# A nanobody against a bacterial response regulator receiver protein

Our target was a bacterial response regulator receiver protein: MARIMIIDDSLVARMSLKACIPKDAGHELTEGNDGSVAIELYQSFKPDVTFMDLTMPGVDGIVALEAIRRLDPSARVIILTADIQRRTIERVTELGACAVVKKPPAKEAVLAELDKVLADGTKP

The starting nanobody was: QVQLQESGGGLVQPGGSLRLSCAASGFTFDLFLMSWVRQAPGEGREWVSSILILSGSTYYDDSVKGRFTIARDNVKNTLYLLMDSLKSDDTAVYYCTTLVIDIERRRAYLVWGQGTQVTVSS

Computed backbone of the complex, before any changes:
């Protein structure tokens, strides 16, 4: 069981991602709708894994990723993005994203990345 | 650029109290949050408390909740940590840190102070 944070400015996107996460595994979930909220929730909720959209107004997912990794170098952040440009993927990987998943995410892809985090058992 | 300077540490008995201060100087625009982080001898850094600059919302690690209070004086650009009911486990160097968000350059980074020692011994 894990503490899972989901950050996306779209309610529908957050609901879809939540539906991919097994309810009977005892996971604790929290949601946020922008990058500023993500940074705040990271401090208060202390997630084991964060699923975060890149495109959000104000503090976007790239800035939020960098902020979270600065606050906690062991943070595990999985980026969700429709933007699959090589430059974007390289940037988030350099900033320390664990993985990049293309939007809309397939349930199998979400579970695979969640399982990797759970199998590791340690924060990086 | 932002500079942070802590003060107020010292030696106290268990159950005692201290107030730490962190003076911020330089250009202080783009600050997102300020935090206290502590490091005991031979251990990694442990987050203690944070305050969001705009909303004033405060957050605490469970180990200090109810005993420590974070506060900020925006006029003086000073961050405080009021520590009550101190225990030997609270012995550490306490650092003030602030997260700077530069939306235009799409960058985020931390600024750290030099730390102030708190020792709780019977």
């Amino acid at each position: 069981m894990a503490r899972i944070m989901i950050i996306d400015d779209s309610l529908v996107a957050r609901m879809s991602l939540k539906a991919c996460i097994p309810k009977d595994a005892g996971h604790e979930l929290t949601e946020g709708n922008d990058g500023s909220v993500a940074i705040e929730l990271y401090q208060s909720f202390k997630p084991d894994v964060t699923f975060m959209d890149l495109t959000m107004p104000g503090v976007d997912g790239i800035v939020a990723l960098e902020a979270i990794r600065r606050l906690d170098p062991s943070a595990r952040v999985i980026i969700l993005t429709a933007d699959i440009q090589r430059r974007t993927i390289e940037r988030v990987t350099e900033l320390g994203a664990c993985a990049v998943v293309k939007k809309p995410p397939a349930k199998e892809a979400v579970l695979a990345e969640l399982d990797k985090v759970l199998a590791d058992g340690t924060k990086p | 650029q932002v500079q942070l300077q802590e003060s107020g540490g010292g030696l106290v008995q268990p159950g005692g109290s201290l107030r730490l201060s962190c003076a911020a100087s330089g250009f202080t625009f783009d600050l997102f949050l300020m935090s206290w982080v502590r490091q005991a001898p031979g251990e990694g850094r442990e987050w203690v408390s944070s305050i969001l600059i705009l909303s004033g919302s405060t957050y605490y690690d469970d180990s200090v909740k109810g005993r420590f209070t974070i506060a900020r004086d925006n006029v003086k650009n000073t961050l405080y940590l009021l520590m009550d009911s101190l225990k030997s486990d609270d012995t550490a160097v306490y650092y003030c840190t602030t997260l700077v968000i530069d939306i235009e350059r799409r960058r985020a980074y931390l600024v750290w102070g030099q730390g102030t020692q708190v020792t709780v011994s019977s």

Every structure and every effect on binding here came from computation, not from experiment.

## CDR1 and CDR3 along the target's helices

Step 1 was L33W/L99F, numbering sequentially along the chain, and so edited, the binder was predicted to bind less strongly. Its L33 had grazed the target's I39, Q43 and L71, while its L99 rested against A67. The variant could not be placed with confidence. Perhaps the aromatic rings needed too much room, though neither could be blamed individually. The starting design remained the incumbent, our best so far.

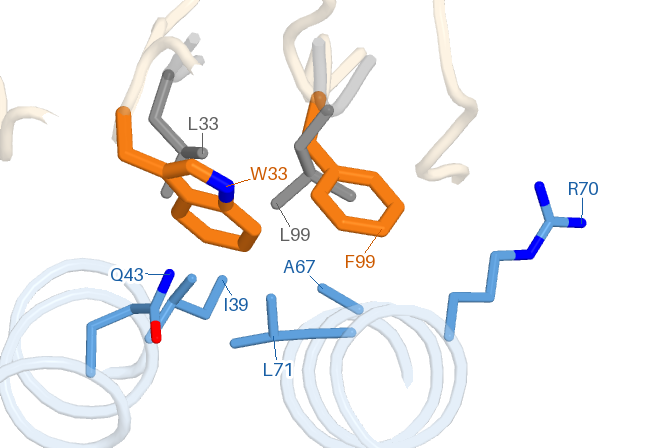
L33W/L99F near target I39, Q43, A67 and L71, with old side chains gray, new ones orange and target residues blue. Each close-up shows one of several predicted models, with close polar atoms joined by dashes; the description keeps to bonds found in a majority of the models.

For step 2, R106I, binding was expected to be weaker than the incumbent's. In CDR3, R106 had formed a salt bridge with the target's D60, leaned on V63 and made a backbone hydrogen bond to R91. Isoleucine offered a hydrophobic surface but no charge to pair with D60, which may be why no reliable pose emerged.

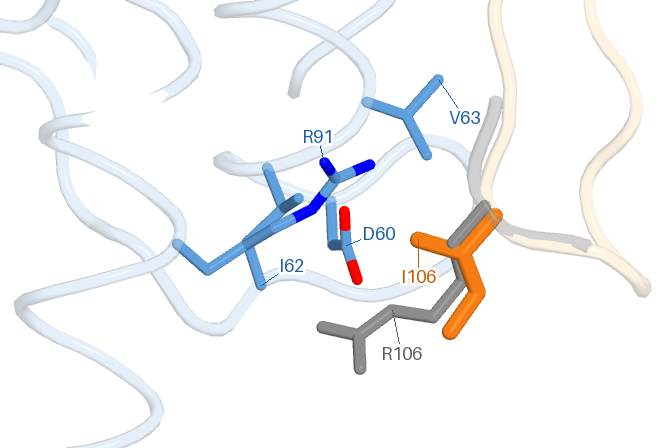
R106I beside target D60, I62, V63 and R91.

Against the incumbent, step 3's R106M/A108N was predicted to be the weaker binder. Methionine also gave up the charge at 106. The binder's small A108 had nestled against target E66 and A67, with a backbone hydrogen bond to E66. Asparagine might have crowded that spot, but the variant's placement was uncertain.

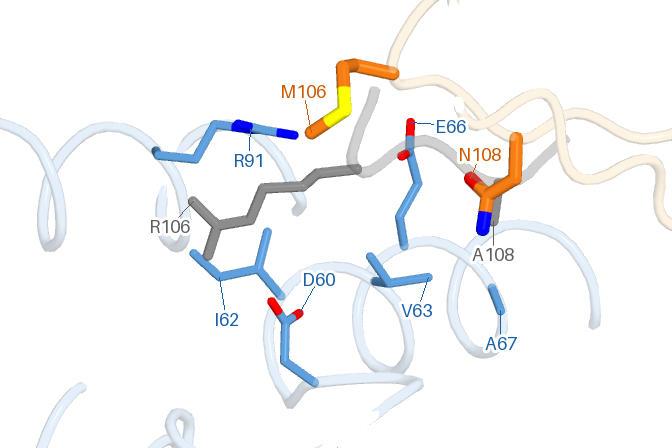
R106M/A108N laid onto the earlier design's pose, near target D60, V63, E66 and A67.

Carrying L99I/Y109L in step 4, the binder formed a weaker modelled interaction than the incumbent did. Its L99 had met the target's A67, whereas its Y109 only brushed R70. Both new side chains were hydrophobic but differed in shape from the old. Without a dependable structure, the contacts could not tell us which replacement mattered.

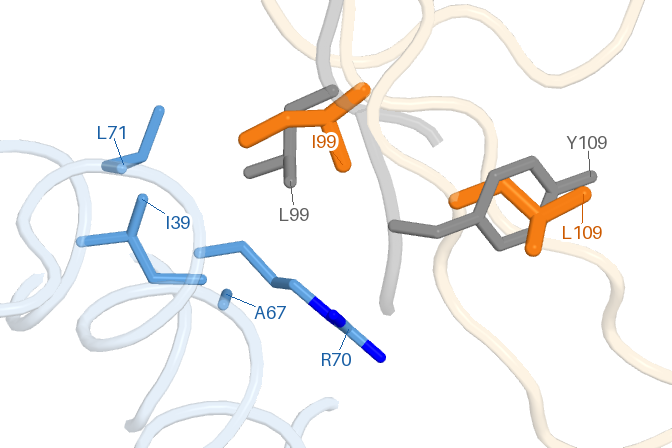
L99I/Y109L laid onto the earlier design's pose, near target I39, A67, R70 and L71.

Adding L33D in step 5 was expected to weaken binding. This CDR1 leucine had lain at the margin of target I39, Q43 and L71, and the variant found no settled pose. A carboxylate is costly to pull from water, so those largely hydrophobic neighbours plausibly suited it poorly.

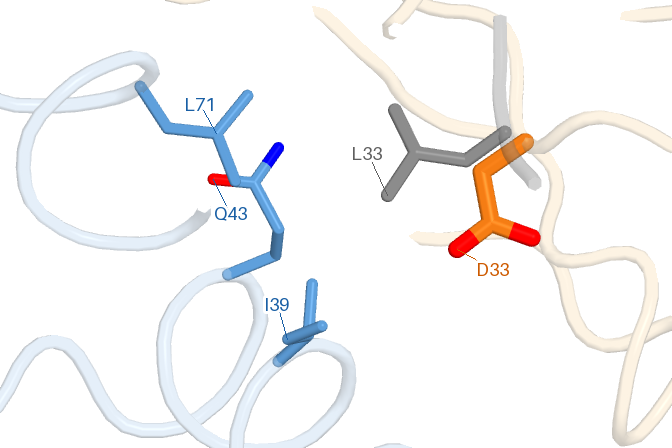
L33D laid onto the earlier design's pose, beside target I39, Q43 and L71.

For step 6, R106Y, the model reported impaired binding. No trustworthy arrangement replaced the arginine's contacts. Tyrosine is large and can hydrogen-bond, but it is neutral, which again pointed to the value of the salt bridge with target D60.

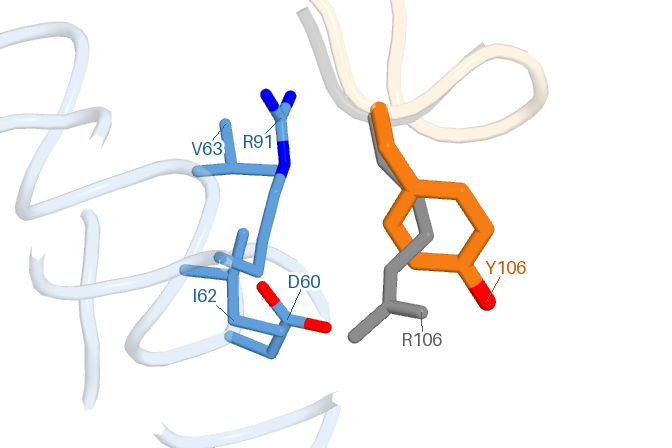
R106Y beside target D60, I62, V63 and R91.

When step 7 introduced L110F, the binder was predicted to hold the target less strongly. Its L110 had lain against target R70 and L71, and with phenylalanine the docking became uncertain. Hydrophobic character alone was apparently not enough in this background.

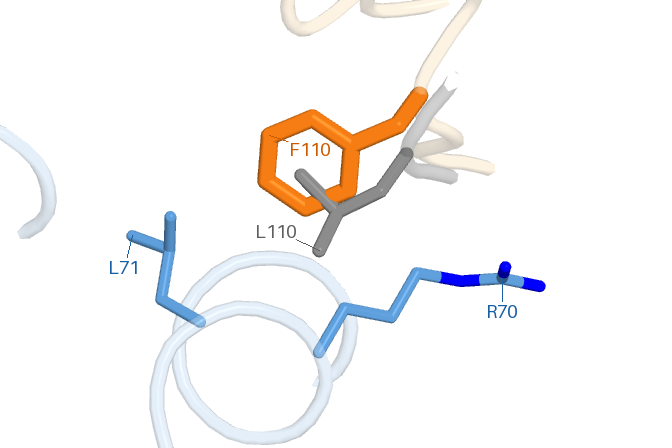
L110F beside target R70 and L71.

For R106I/A108H, step 8, expected binding fell below the incumbent's. The variant, which had no clear pose, lacked the charge that met target D60 and carried a ring where alanine had fitted against E66 and A67. Since R106I had already lost alone, we learned little about the histidine.

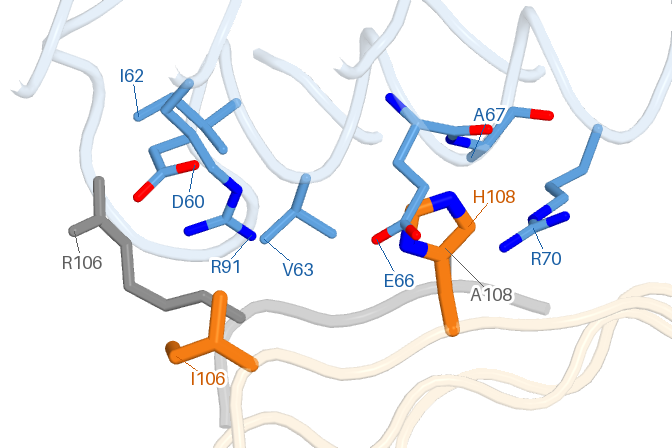
R106I/A108H laid onto the earlier design's pose, near target D60, V63, E66 and A67.

## The patches around target E40 and R70

Versus the incumbent, step 9's L52Y/L110F was predicted to be about an equally good binder. In CDR2, L52 had rested on target E40. Tyrosine kept that contact, reached I39, and hydrogen-bonded to the I39 backbone and to Q43. The binder's F110 lay against R70 and L71, as leucine had. Elsewhere, binder S57 gained a hydrogen bond to E40, and binder R106 a contact with I62.

Recall that L110F alone had lost, so the tyrosine seemed to compensate for it. With only a tie, however, neither replacement was carried forward.

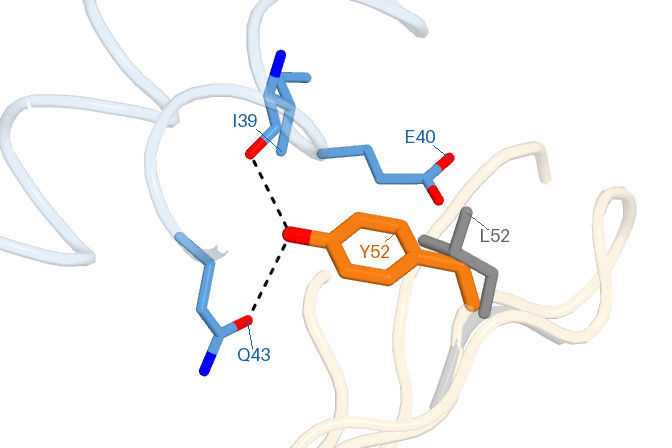
L52Y beside target I39, E40 and Q43.

Introducing F29E/L110A in step 10 was expected to loosen binding. The binder's F29 had no steady target contact, while alanine at 110 removed most of the side chain that met target R70 and L71. The complex was poorly defined, and either lost packing or a disturbed CDR1 could have been responsible.

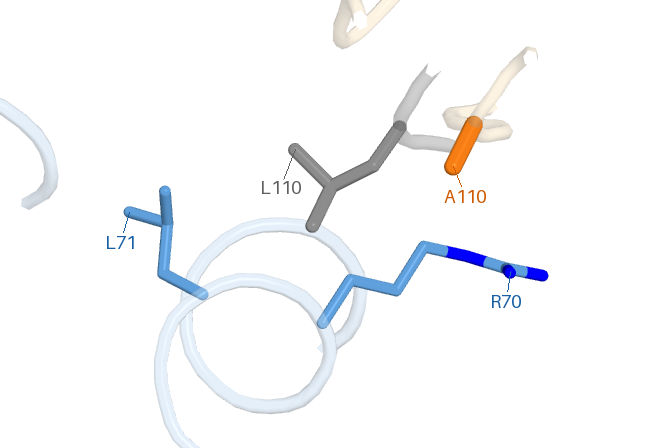
L110A beside target R70 and L71.

The prediction for step 11, A108Q/L110Y, was impaired binding. Both replacements put larger, more polar groups where the binder had fitted against target E66, A67, R70 and L71. Crowding was a reasonable guess, but there was no firm pose to confirm it.

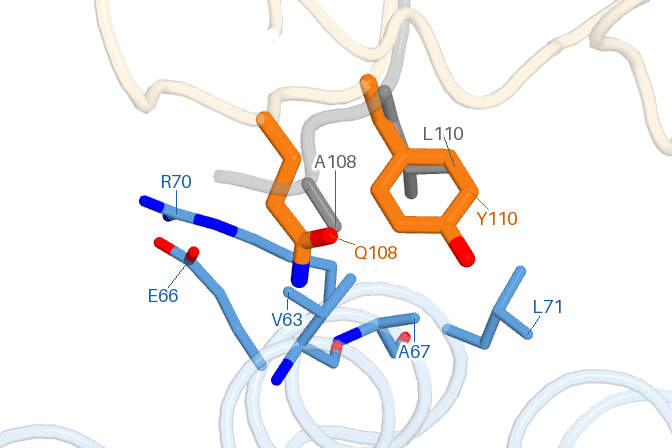
A108Q/L110Y laid onto the earlier design's pose, near target E66, A67, R70 and L71.

## The CDR3 arginines

With R107Q in step 12, the binder was predicted to bind less strongly. Its R107 had sat close to the target's R91, so you might have thought that removing a like charge would help. Yet the variant could not be reliably positioned, and the starting contacts did not explain the loss.

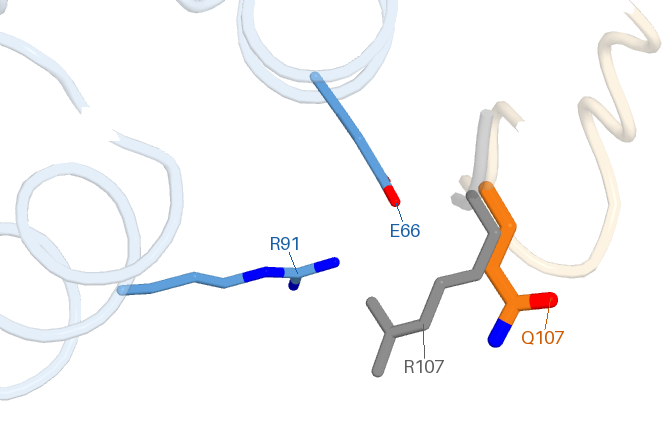
R107Q beside target E66 and R91.

For step 13, S35H/R106Y, the expectation was weaker binding than the incumbent's. The binder's S35 had only skimmed target Q43, and tyrosine at 106 again forfeited the salt bridge to D60. No convincing pose appeared. Whatever histidine did, it failed to rescue R106Y, and the starting design still stood.

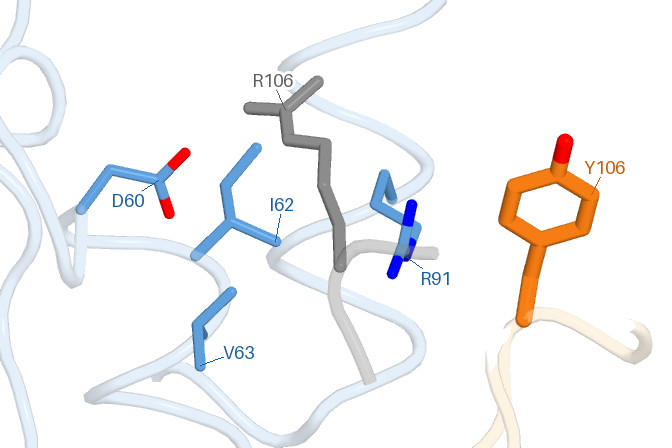
R106Y laid onto the earlier design's pose, beside target D60, I62, V63 and R91.

## CDR2 and the CDR3 loop

Against the incumbent, step 14's L52I was predicted to be by far the stronger binder. Isoleucine rested on target E40 just as leucine had, so the contacts did not explain the gain. Branching nearer the backbone may have steadied CDR2 or improved its fit. The L52I design became the incumbent.

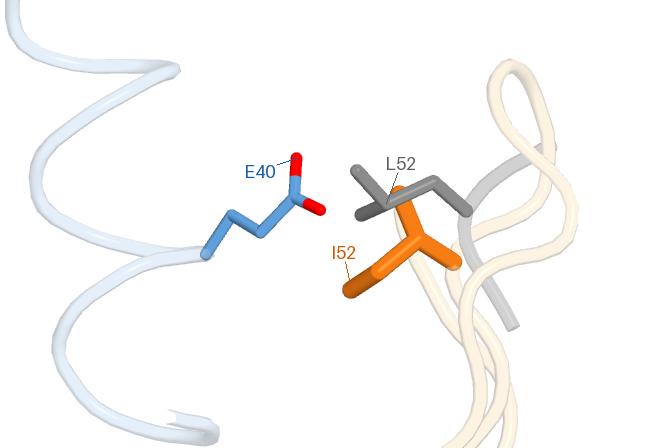
L52I beside target E40.

Carrying R106M on top of that, the binder of step 15 formed a far weaker modelled interaction than the incumbent. Its R106 had still paired with target D60 and leaned on V63, and the variant had no secure placement. Methionine is long and flexible like arginine, so this lone replacement suggested that the charged tip was what counted.

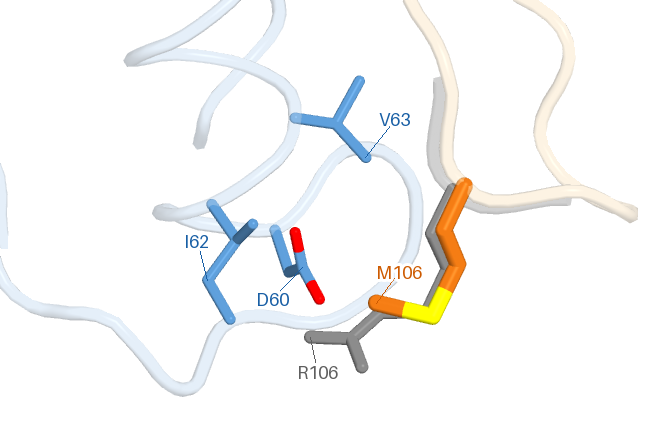
R106M beside target D60, I62 and V63.

Adding Y59N/L110W in step 16 was expected to make binding much weaker. The binder's Y59 had hydrogen-bonded to target E40 and lain against E40 and S44, while its L110 met R70. The variant adopted a different pose, with N59 just grazing target D60 and W110 against target S36 and V59. Losing one ring, gaining the other, or both might have driven the shift. The L52I design stayed.

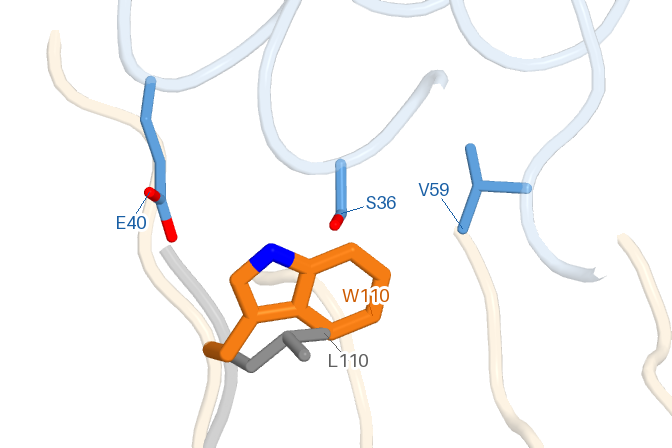
L110W near target S36, E40 and V59, with the old binder laid onto the new pose.

For step 17, V100I/E104R, the model reported greatly improved binding. Neither CDR3 position touched the target steadily, before or after, so direct contacts offered no explanation. Isoleucine might have shaped the loop, or the charge reversal might have suited a surface bearing D60 and E66. Neither was tried alone, and both were kept.

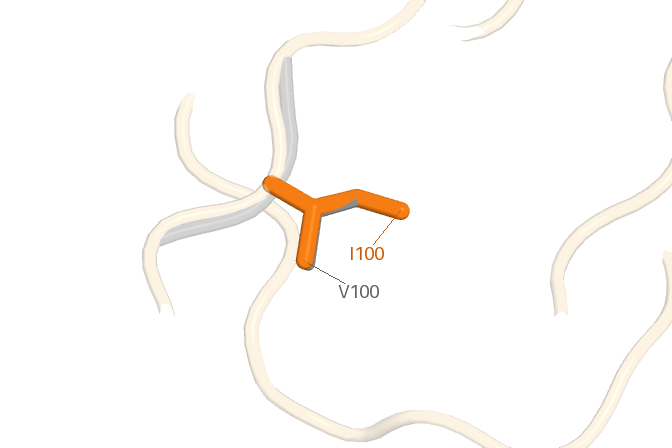
V100I, with no target residue close enough to be drawn.

## The whole interface

The best design overall carried L52I/V100I/E104R and was predicted to bind far more strongly than the start, with a confidently modelled interface.

Its sequence was: QVQLQESGGGLVQPGGSLRLSCAASGFTFDLFLMSWVRQAPGEGREWVSSIIILSGSTYYDDSVKGRFTIARDNVKNTLYLLMDSLKSDDTAVYYCTTLIIDIRRRRAYLVWGQGTQVTVSS

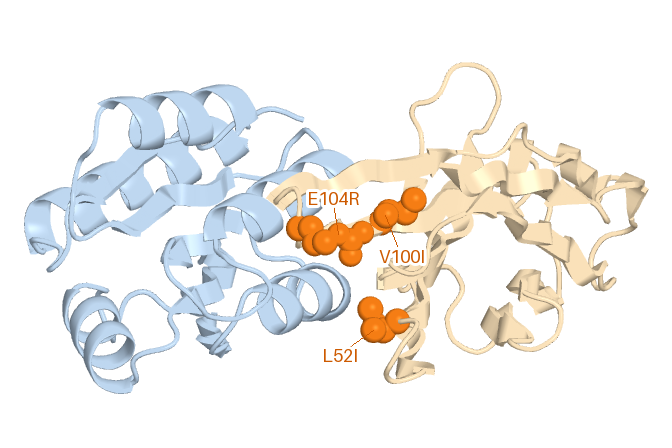
The final complex, with the target pale blue, the binder pale orange and side chains that differ from the start as orange spheres.

So what did this target want? Along its helix from S36 to S44, the predictions favored packing combined with hydrogen bonds. The binder's F32 covered S36 and I39, its W47 and S50 hydrogen-bonded to Q43, and its Y59 to E40, while its acidic D61 paired with nearby K46. At binder position 52, isoleucine was strongly preferred to leucine, and tyrosine also seemed useful.

Around target V63, A67 and L71, the favored binder residues were aliphatic: L33, L99, I101, L110 and a small A108, which made backbone hydrogen bonds to E66 and R70. The predictions also favored arginine at 106, paired with target D60, and at 107, which in the final design formed a salt bridge with E66 despite the nearby R70 and R91. The binder's I100 and R104 were favored as a pair, without steady contact.

They argued against neutralizing R106 or R107, putting aspartate at 33, or introducing phenylalanine alone at 110. Extra bulk at 33, 99 or 108 and loss of Y59 also looked unfavorable, although those were only tried alongside other replacements.